The target is the hydrogenase maturation factor HypA from Thermoanaerobacterales.

Target sequence: MHELSIAANILDIVLNEISSGNYKRITGLDIIIGDLSGVVGDNVKYYFEMLSRDTPAWDATMTFEYKKSKFRCNSCEKIYERDSFSILCPYCNSGGTVVESYTSLYIESIEVE

Starting nanobody, numbered sequentially along its chain: QVQLQESGGGLVQPGGSLRLSCSASGSTSSVKILGWYRQALGKQRELVANIFGSGLTFYIDSVKGRFTISRDNAKNMVYLQMNSLKPEDTAVYFCNANPSSKRRQVSLDFYWGQGTQVTVSS

The two are predicted to dock like this:
């Protein structure tokens, strides 16, 4: 559901780029996903393929890169990235505070014909 | 903020028709994609149809040829014309709006209506 609406927004953006740039079709999309956005790239890909079937973006190759937020340990003050769902410092196992937060999703590049 | 309000639901016999309406109010100039979703009892909410700012439409296979989504930008309305209704179309139907994304930053905010019940039974 959440990723379906996101895929629809992505499709809207790329269709506007086709119209504005007078391109024939979209062949590829490079997507950056903030690791604190809660977005699963494979789900976005699945819904994008469904929504784009009868559009100039059909069969476009989607690639995802997760941009990792940075935390500072409240105890040892070292900067670390989250290694899954844990926000604990990998050096001392204390909690951390986010210092660079990536919560958004954006299209890094659009490949066209 | 955008507020969405559905209307037009009701009880109808198999083979019948209904037209759902959804009015949008508030910051409606920021809305690019409108859609209809439905949720049958005990099931997850599913997409039924979308209409994009470009006028492009999408329908799930089970409603293709029977349902038509349209929009009236002057009245800030979106419609779902439902023909040849089947019992499996019974669900609460929700209007959905996606705001404009900023260039290539994809919006993660979405607006929903309260829902309108459609019941198809003999």
């Amino acid at each position: 559901m959440h990723e379906l609406s996101i895929a629809a927004n992505i499709l809207d953006i790329v269709l506007n780029e086709i119209s504005s740039g007078n391109y024939k079709r979209i062949t590829g999309l490079d997507i950056i996903i903030g690791d604190l956005s809660g977005v699963v790239g494979d789900n976005v890909k699945y819904y994008f393929e469904m929504l784009s079937r009868d559009t100039p973006a059909w069969d476009a190759t989607m690639t995802f890169e997760y941009k990792k937020s940075k935390f500072r340990c409240n105890s040892c003050e070292k900067i670390y990235e989250r290694d899954s769902f844990s926000i604990l410092c990998p050096y001392c196992n204390s909690g951390g505070t986010v210092v660079e937060s990536y919560t958004s999703l954006y299209i890094e590049s659009i490949e066209v014909e | 903020q955008v507020q969405l309000q559905e209307s037009g639901g009701g009880l109808v016999q198999p083979g019948g028709s209904l037209r759902l309406s959804c009015s949008a109010s508030g910051s409606t100039s920021s809305v690019k994609i409108l859609g209809w979703y439905r949720q049958a009892l005990g099931k997850q909410r599913e997409l039924v149809a979308n209409i994009f700012g470009s006028g492009l439409t999408f329908y799930i296979d089970s409603v293709k040829g029977r349902f038509t989504i349209s929009r009236d930008n002057a009245k800030n309305m979106v419609y779902l014309q439902m023909n040849s209704l089947k019992p499996e179309d019974t669900a609460v139907y929700f209007c959905n709006a996606n705001p404009s994304s900023k260039r290539r930053q994809v919006s993660l905010d979405f607006y929903w209506g309260q829902g309108t019940q459609v019941t198809v039974s003999s």

All structures and binding effects here are model predictions, not experimental findings.

Problem: The binder's CDR2 Asn50 grazes target Ala8 and Leu51, while CDR3 Ser107 hydrogen-bonds through its backbone to target Asn9. Rank Asn50→Val + Ser107→Leu against the starting design: which is predicted to bind more strongly?

Solution: Neither; they look equivalent. Val50 finds no lasting contact and Leu107 only brushes Asn9, so the added hydrophobic surface seems to go unused. The starting design remains the running best.

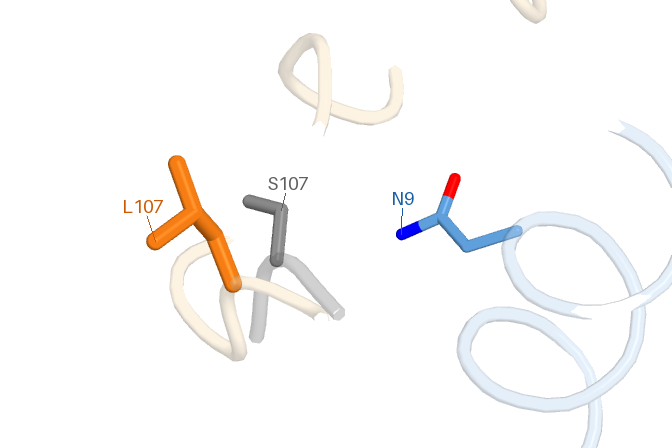
Ser107→Leu beside target Asn9, with the old side chain gray, the new one orange and target residues blue. Each close-up shows one of several predicted models, with close polar atoms joined by dashes; some don't hold up in repeat predictions, and the text doesn't count them.

Problem: The binder's CDR2 Phe58 rests on target Met50 and Leu51, and CDR3 Phe110 on target Ser5 and Ile6. Is the predicted effect of Phe58→Leu + Phe110→Tyr enhancing, neutral or detrimental?

Solution: Detrimental. Leu58 keeps only Leu51, and Tyr110 trades Ile6 for target His2. Each gives up a hydrophobic partner, so either could be responsible.

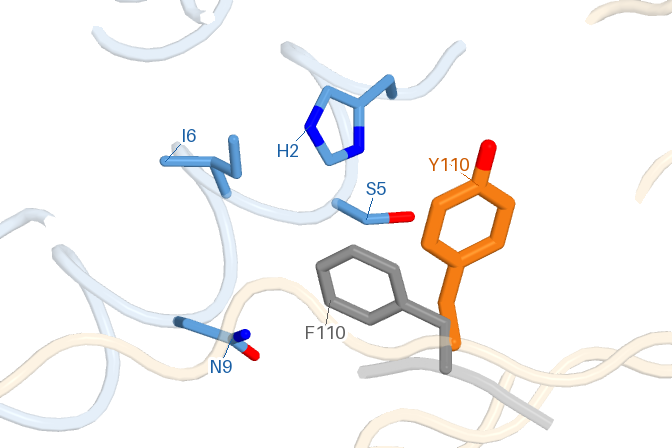
Phe110→Tyr with target His2, Ser5, Ile6 and Asn9.

Problem: The binder's CDR2 Phe52 lies against Ala8, Leu11 and Asp12 on a target helix. Predict the consequence of Phe52→Arg for target engagement.

Solution: Probably much weaker engagement, with no reliable placement of the binder. Although arginine could in principle pair with Asp12, the nonpolar Ala8 and Leu11 likely suit a ring far better than a charge.

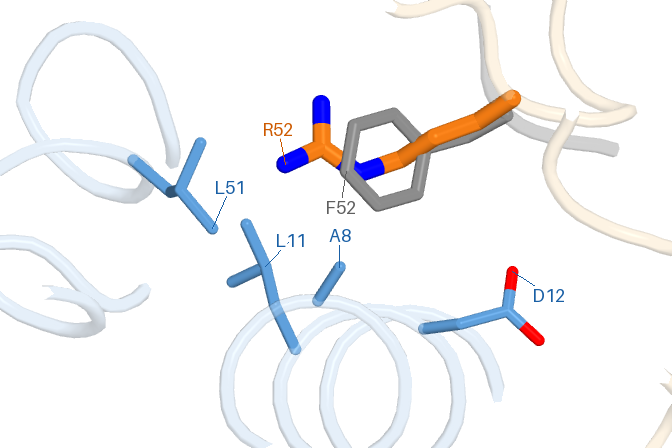
Phe52→Arg with target Ala8, Leu11, Asp12 and Leu51.

Problem: The binder's CDR3 Gln105 skims target Ser104, Leu105 and Tyr106. Estimate whether Gln105→Tyr improves, impairs or maintains binding.

Solution: It likely maintains binding. The new ring meets target Tyr106, but the contact apparently adds little, and the swap is not kept.

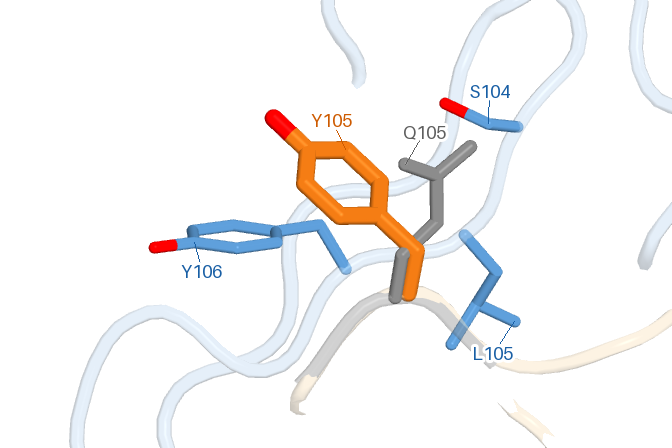
Gln105→Tyr with target Ser104, Leu105 and Tyr106.

Problem: The binder's CDR1 Lys32 forms a salt bridge with target Asp12, and CDR3 Arg103 lightly touches target Ile13. Which is predicted to bind more strongly, Lys32→Arg + Arg103→Lys or the running best?

Solution: The variant appears stronger and becomes the running best. Arg32 keeps the salt bridge, and Lys103 stays marginal. The binder also gains hydrogen bonds from its Gly53 backbone to target Asp12 and from Gln105 to target Ser104. Arginine's broad charged group may settle the region around Asp12, though neither swap is tested alone.

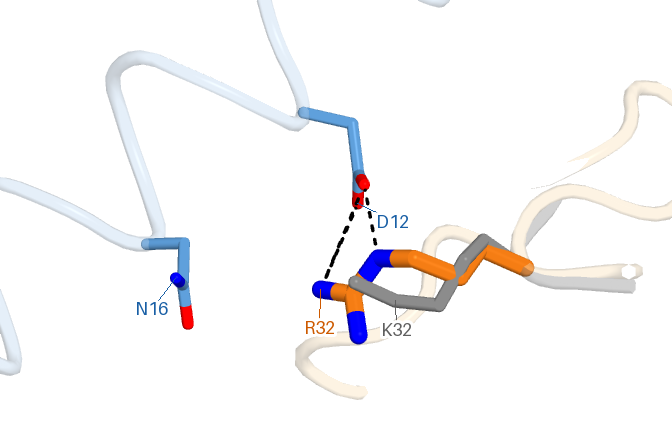
Lys32→Arg with target Asp12 and Asn16.

Problem: The binder's Arg32 pairs with target Asp12, and Phe110 covers target Ser5 and Ile6. Classify the expected effect of Arg32→Lys + Phe110→Pro on affinity: enhancing, neutral or detrimental?

Solution: Detrimental. Lys32 loses the salt bridge, Pro110 scarcely reaches Ser5, and the binder's Asn98 loses its hydrogen bonds to target Ser5 and Asn9. Lysine makes that bridge in the starting design, so proline may be disturbing the wider interface, but the swaps cannot be separated.

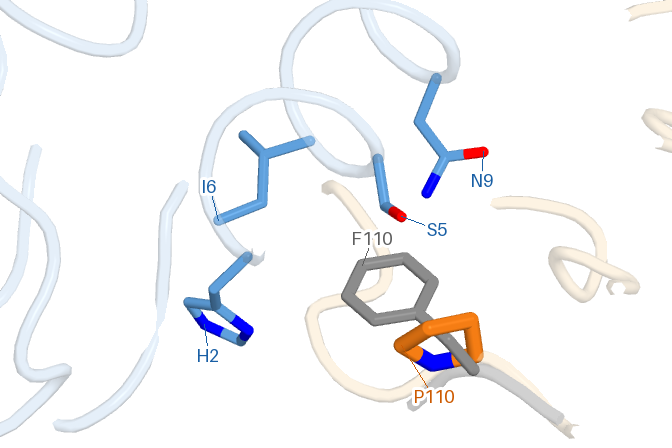
Phe110→Pro with target His2, Ser5, Ile6 and Asn9.

Problem: The binder's Phe58 sits against target Met50 and Leu51. What do you predict Phe58→Asp does to engagement?

Solution: Engagement is probably much weaker. Asp58 retains just a faint contact with Leu51. A short, charged side chain is presumably a poor cover for this oily patch.

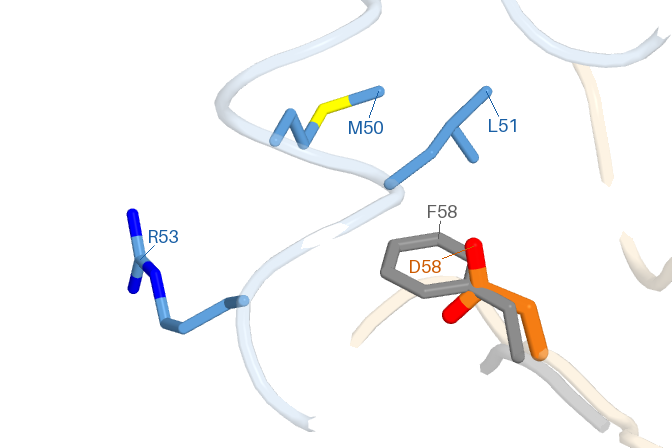
Phe58→Asp with target Met50, Leu51 and Arg53.

Problem: The binder's CDR3 Leu108 leans on target Ile6. Is Leu108→His likely to improve, impair or maintain binding?

Solution: It likely impairs binding. His108 leaves Ile6 for target His2 and Ser104, and the binder's Asn98 loses hold of target Asn9. The more polar ring seems a poor substitute for a hydrophobic contact.

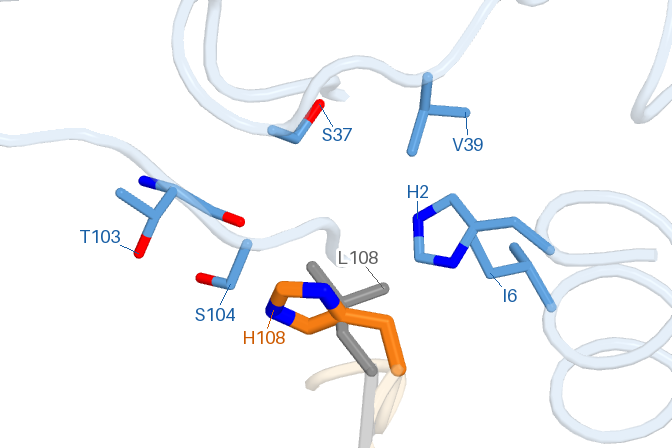
Leu108→His with target His2, Ile6, Val39 and Ser104.

Problem: The binder's CDR3 Arg104 forms a salt bridge with target Glu17, lies along target Ile107 and Ile110, and shares a backbone hydrogen bond with Ile107. Rank Arg104→Ile against the running best for predicted binding.

Solution: The running best appears far stronger. Ile104 preserves the backbone bond but loses the salt bridge and the packing. A short, branched side chain probably cannot span this site.

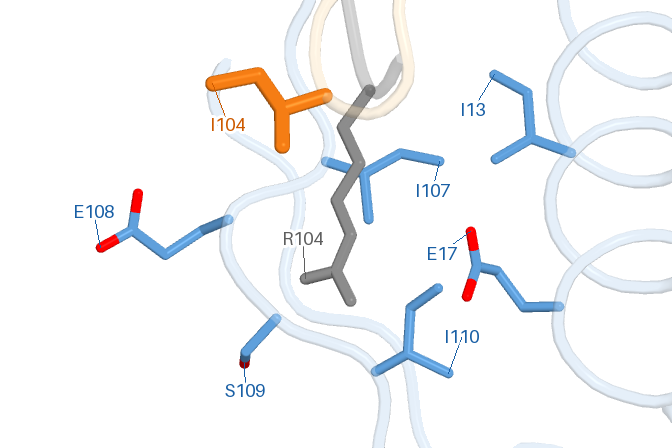
Arg104→Ile with target Glu17, Ile107 and Ile110.

Problem: In the binder's CDR2, Ser54 grazes target Asp12 and Leu15, while Leu56 contacts target Leu15 and Thr55. Is Ser54→Val + Leu56→Tyr predicted to be enhancing, neutral or detrimental?

Solution: Enhancing, and this becomes the running best. Val54 settles against target Leu15 and Asn16, Tyr56 adds target Pro56 to the old contacts, and the binder's Phe52 now reaches Leu15 too. Fuller burial of Leu15 is a plausible reason, with the credit belonging to the pair.

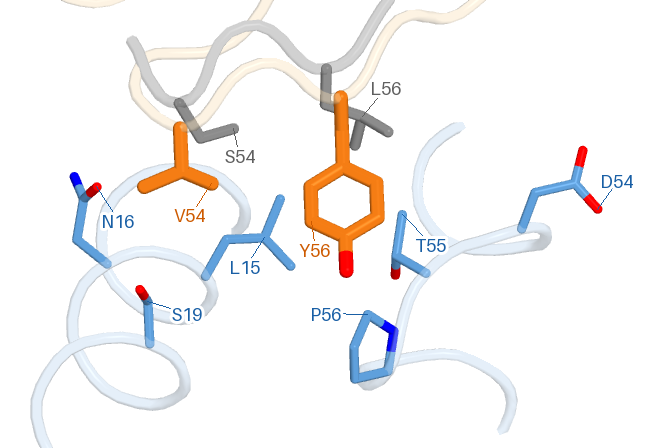
Ser54→Val + Leu56→Tyr with target Leu15, Asn16, Thr55 and Pro56.

Problem: The binder's Val54 rests against target Leu15 and Asn16. Predict how Val54→Ile affects engagement.

Solution: Probably no change. Ile54 touches the same residues, while the binder's Phe52 slips off Leu15. The extra carbon seems to offer no net gain, so valine stays.

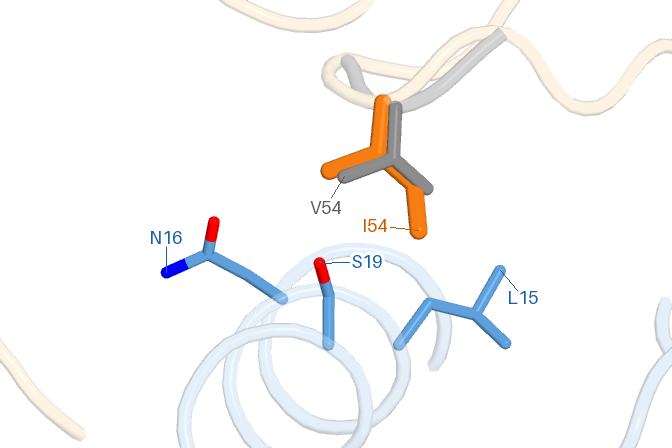
Val54→Ile with target Leu15, Asn16 and Ser19.

Problem: The binder's Arg32 is salt-bridged to target Asp12, and Phe58 covers target Met50 and Leu51. Estimate whether Arg32→His + Phe58→Thr improves, impairs or maintains binding.

Solution: It likely impairs binding. His32 offers Asp12 a hydrogen bond in place of the salt bridge, and Thr58 reaches only Leu51. Lost charge pairing, lost hydrophobic cover or both could explain it.

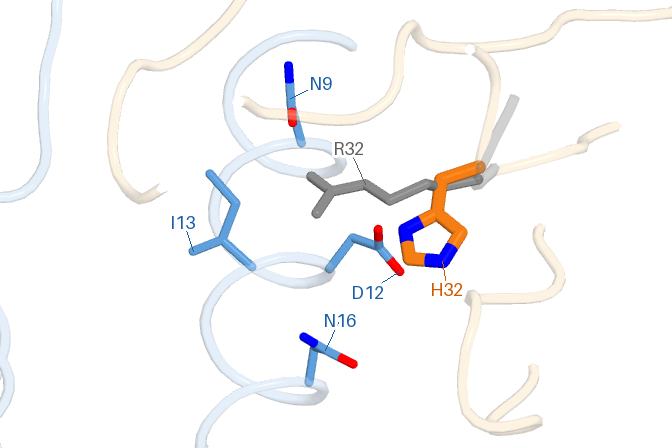
Arg32→His with target Asn9, Asp12, Ile13 and Asn16.

Problem: The binder's Phe58 contacts target Met50 and Leu51, and Ser107 now only brushes target Asn9. Which should bind more strongly in the model, Phe58→Lys + Ser107→Arg or the running best?

Solution: The running best. Lys58 touches Leu51 and hydrogen-bonds to the Met50 backbone, and Arg107 bonds to Asn9 through its own backbone. The binder's Ile33 also loses target Ala8 and Asp12. The new bonds may not repay the lost packing, although neither swap is isolated.

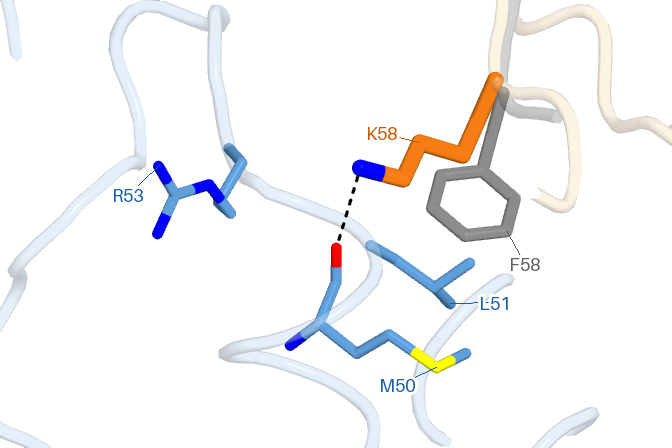
Phe58→Lys with target Met50, Leu51 and Arg53.

Problem: In the running best, the binder's CDR3 Asn98 makes only glancing contact with target Ser5, Ala8 and Asn9. Classify the predicted effect of Asn98→Ile: enhancing, neutral or detrimental?

Solution: Enhancing, giving a new running best. Ile98 fits against Ser5 and Asn9. Asparagine is no longer making its original hydrogen bonds, so a nonpolar side chain probably fills the space better, even beside polar neighbors.

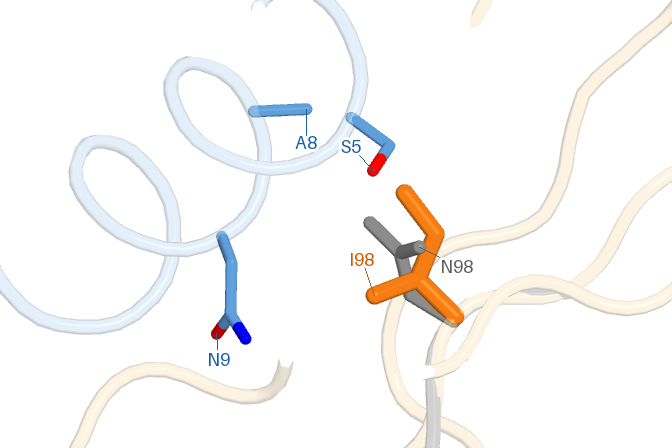
Asn98→Ile with target Ser5, Ala8 and Asn9.

Problem: The binder's Arg104 spans target Glu17, Ile107 and Ile110. Its CDR3 neighbor Val106 contacts target Asn9, Ile10 and Leu105, with a backbone hydrogen bond to the last. Predict the consequence of Arg104→Phe + Val106→Ile for engagement.

Solution: Probably no change, and neither swap is kept. Phe104 loses the salt bridge but lies against target Ile13, Glu17, Ile107 and Ile110. Ile106 adds target Ile31, Tyr106 and Ile107, and the backbone bonds survive. These gains may be offset as the binder's Ile33 and Ile98 lose contacts.

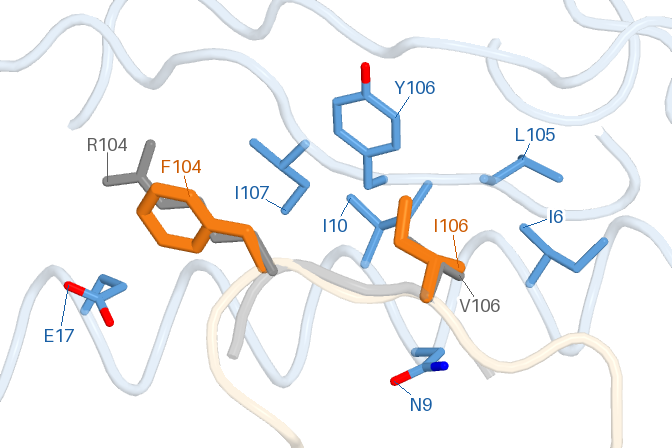
Arg104→Phe + Val106→Ile with target Asn9, Ile10, Glu17, Leu105 and Ile107.

Problem: The binder's CDR1 Ile33 touches target Ala8, Asn9 and Asp12, while Arg104 pairs with target Glu17. Is Ile33→Val + Arg104→Phe likely to improve, impair or maintain binding?

Solution: It likely maintains binding and is not adopted. Val33 keeps only Asp12, and Phe104 takes the same site as before. The binder's Lys103 picks up a salt bridge to Glu17, which may compensate.

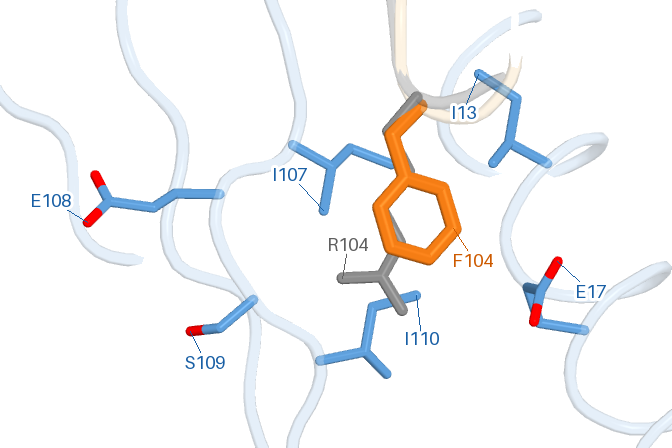
Arg104→Phe with target Ile13, Glu17, Ile107 and Ile110.

Problem: The binder's Arg104 offers target Glu17 a charge and target Ile107 and Ile110 a long side chain. Rank Arg104→Phe alone against the running best for predicted binding.

Solution: They look equivalent, so arginine stays. Phe104 again covers these residues and target Ile13, with no replacement salt bridge. Since isoleucine fares so poorly here, reach and packing appear to matter more than charge.

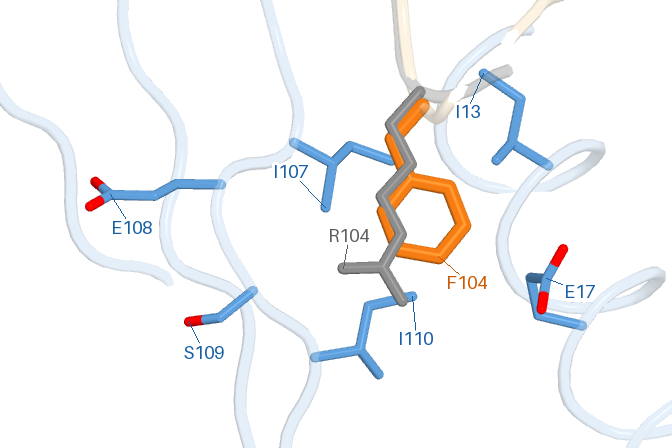
Arg104→Phe with target Ile13, Glu17, Ile107 and Ile110.

Problem: The binder's CDR3 Ser100 has no persistent contact with the target. Is Ser100→Asn expected to be enhancing, neutral or detrimental?

Solution: Neutral, and it is not kept. Asn100 also stays clear of the target, which likely explains why it matters so little.

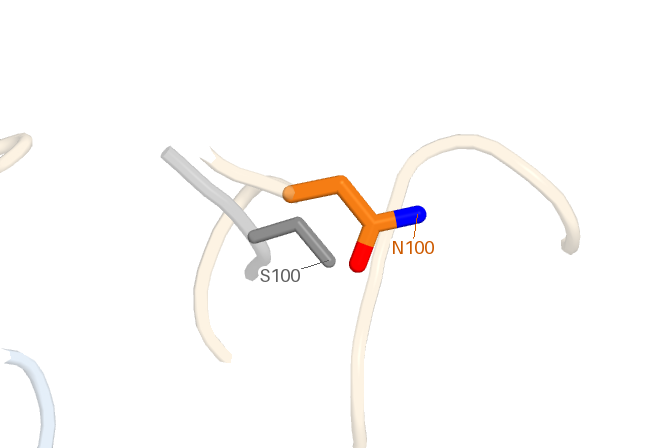
Ser100→Asn, with no target residue close enough to draw.

The best design overall carries Lys32→Arg + Ser54→Val + Leu56→Tyr + Asn98→Ile + Arg103→Lys. It is predicted to bind far better than the start, with moderate confidence in the modelled interface.

Final sequence: QVQLQESGGGLVQPGGSLRLSCSASGSTSSVRILGWYRQALGKQRELVANIFGVGYTFYIDSVKGRFTISRDNAKNMVYLQMNSLKPEDTAVYFCNAIPSSKKRQVSLDFYWGQGTQVTVSS

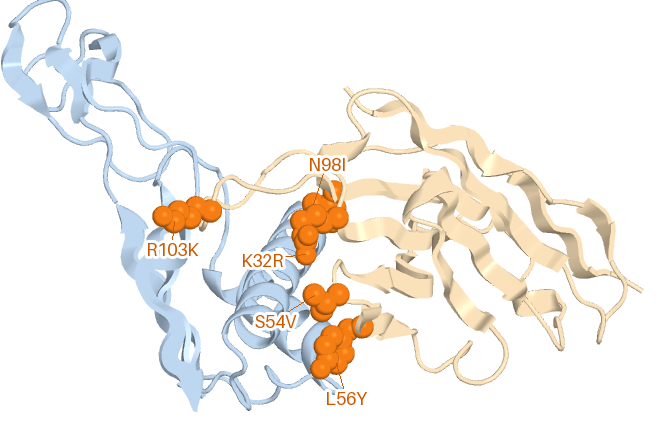
The final complex, with the target pale blue, the binder pale orange and side chains that differ from the start as orange spheres.

The predictions favor a binder that covers HypA's first helix and its flanking patches with nonpolar side chains. They favor phenylalanine at binder position 52 over target Ala8 and Leu11, and at 58 over target Met50 and Leu51. Binder Val54 and Tyr56 together enclose target Leu15, Ile98 fits against target Ser5 and Asn9, and Leu108 covers target Ile6. The preferred design also pairs binder Arg32 with target Asp12 and retains Phe110 near target Ser5, though neither position is varied alone.

Along the target's strand, the predictions retain backbone hydrogen bonds from binder positions 104 and 106, and favor a far-reaching side chain at 104, either arginine or phenylalanine. They disfavor arginine at 52, aspartate at 58, histidine at 108 and isoleucine at 104. The swaps tried at the binder's marginal positions 50, 100 and 105 bring no predicted gain.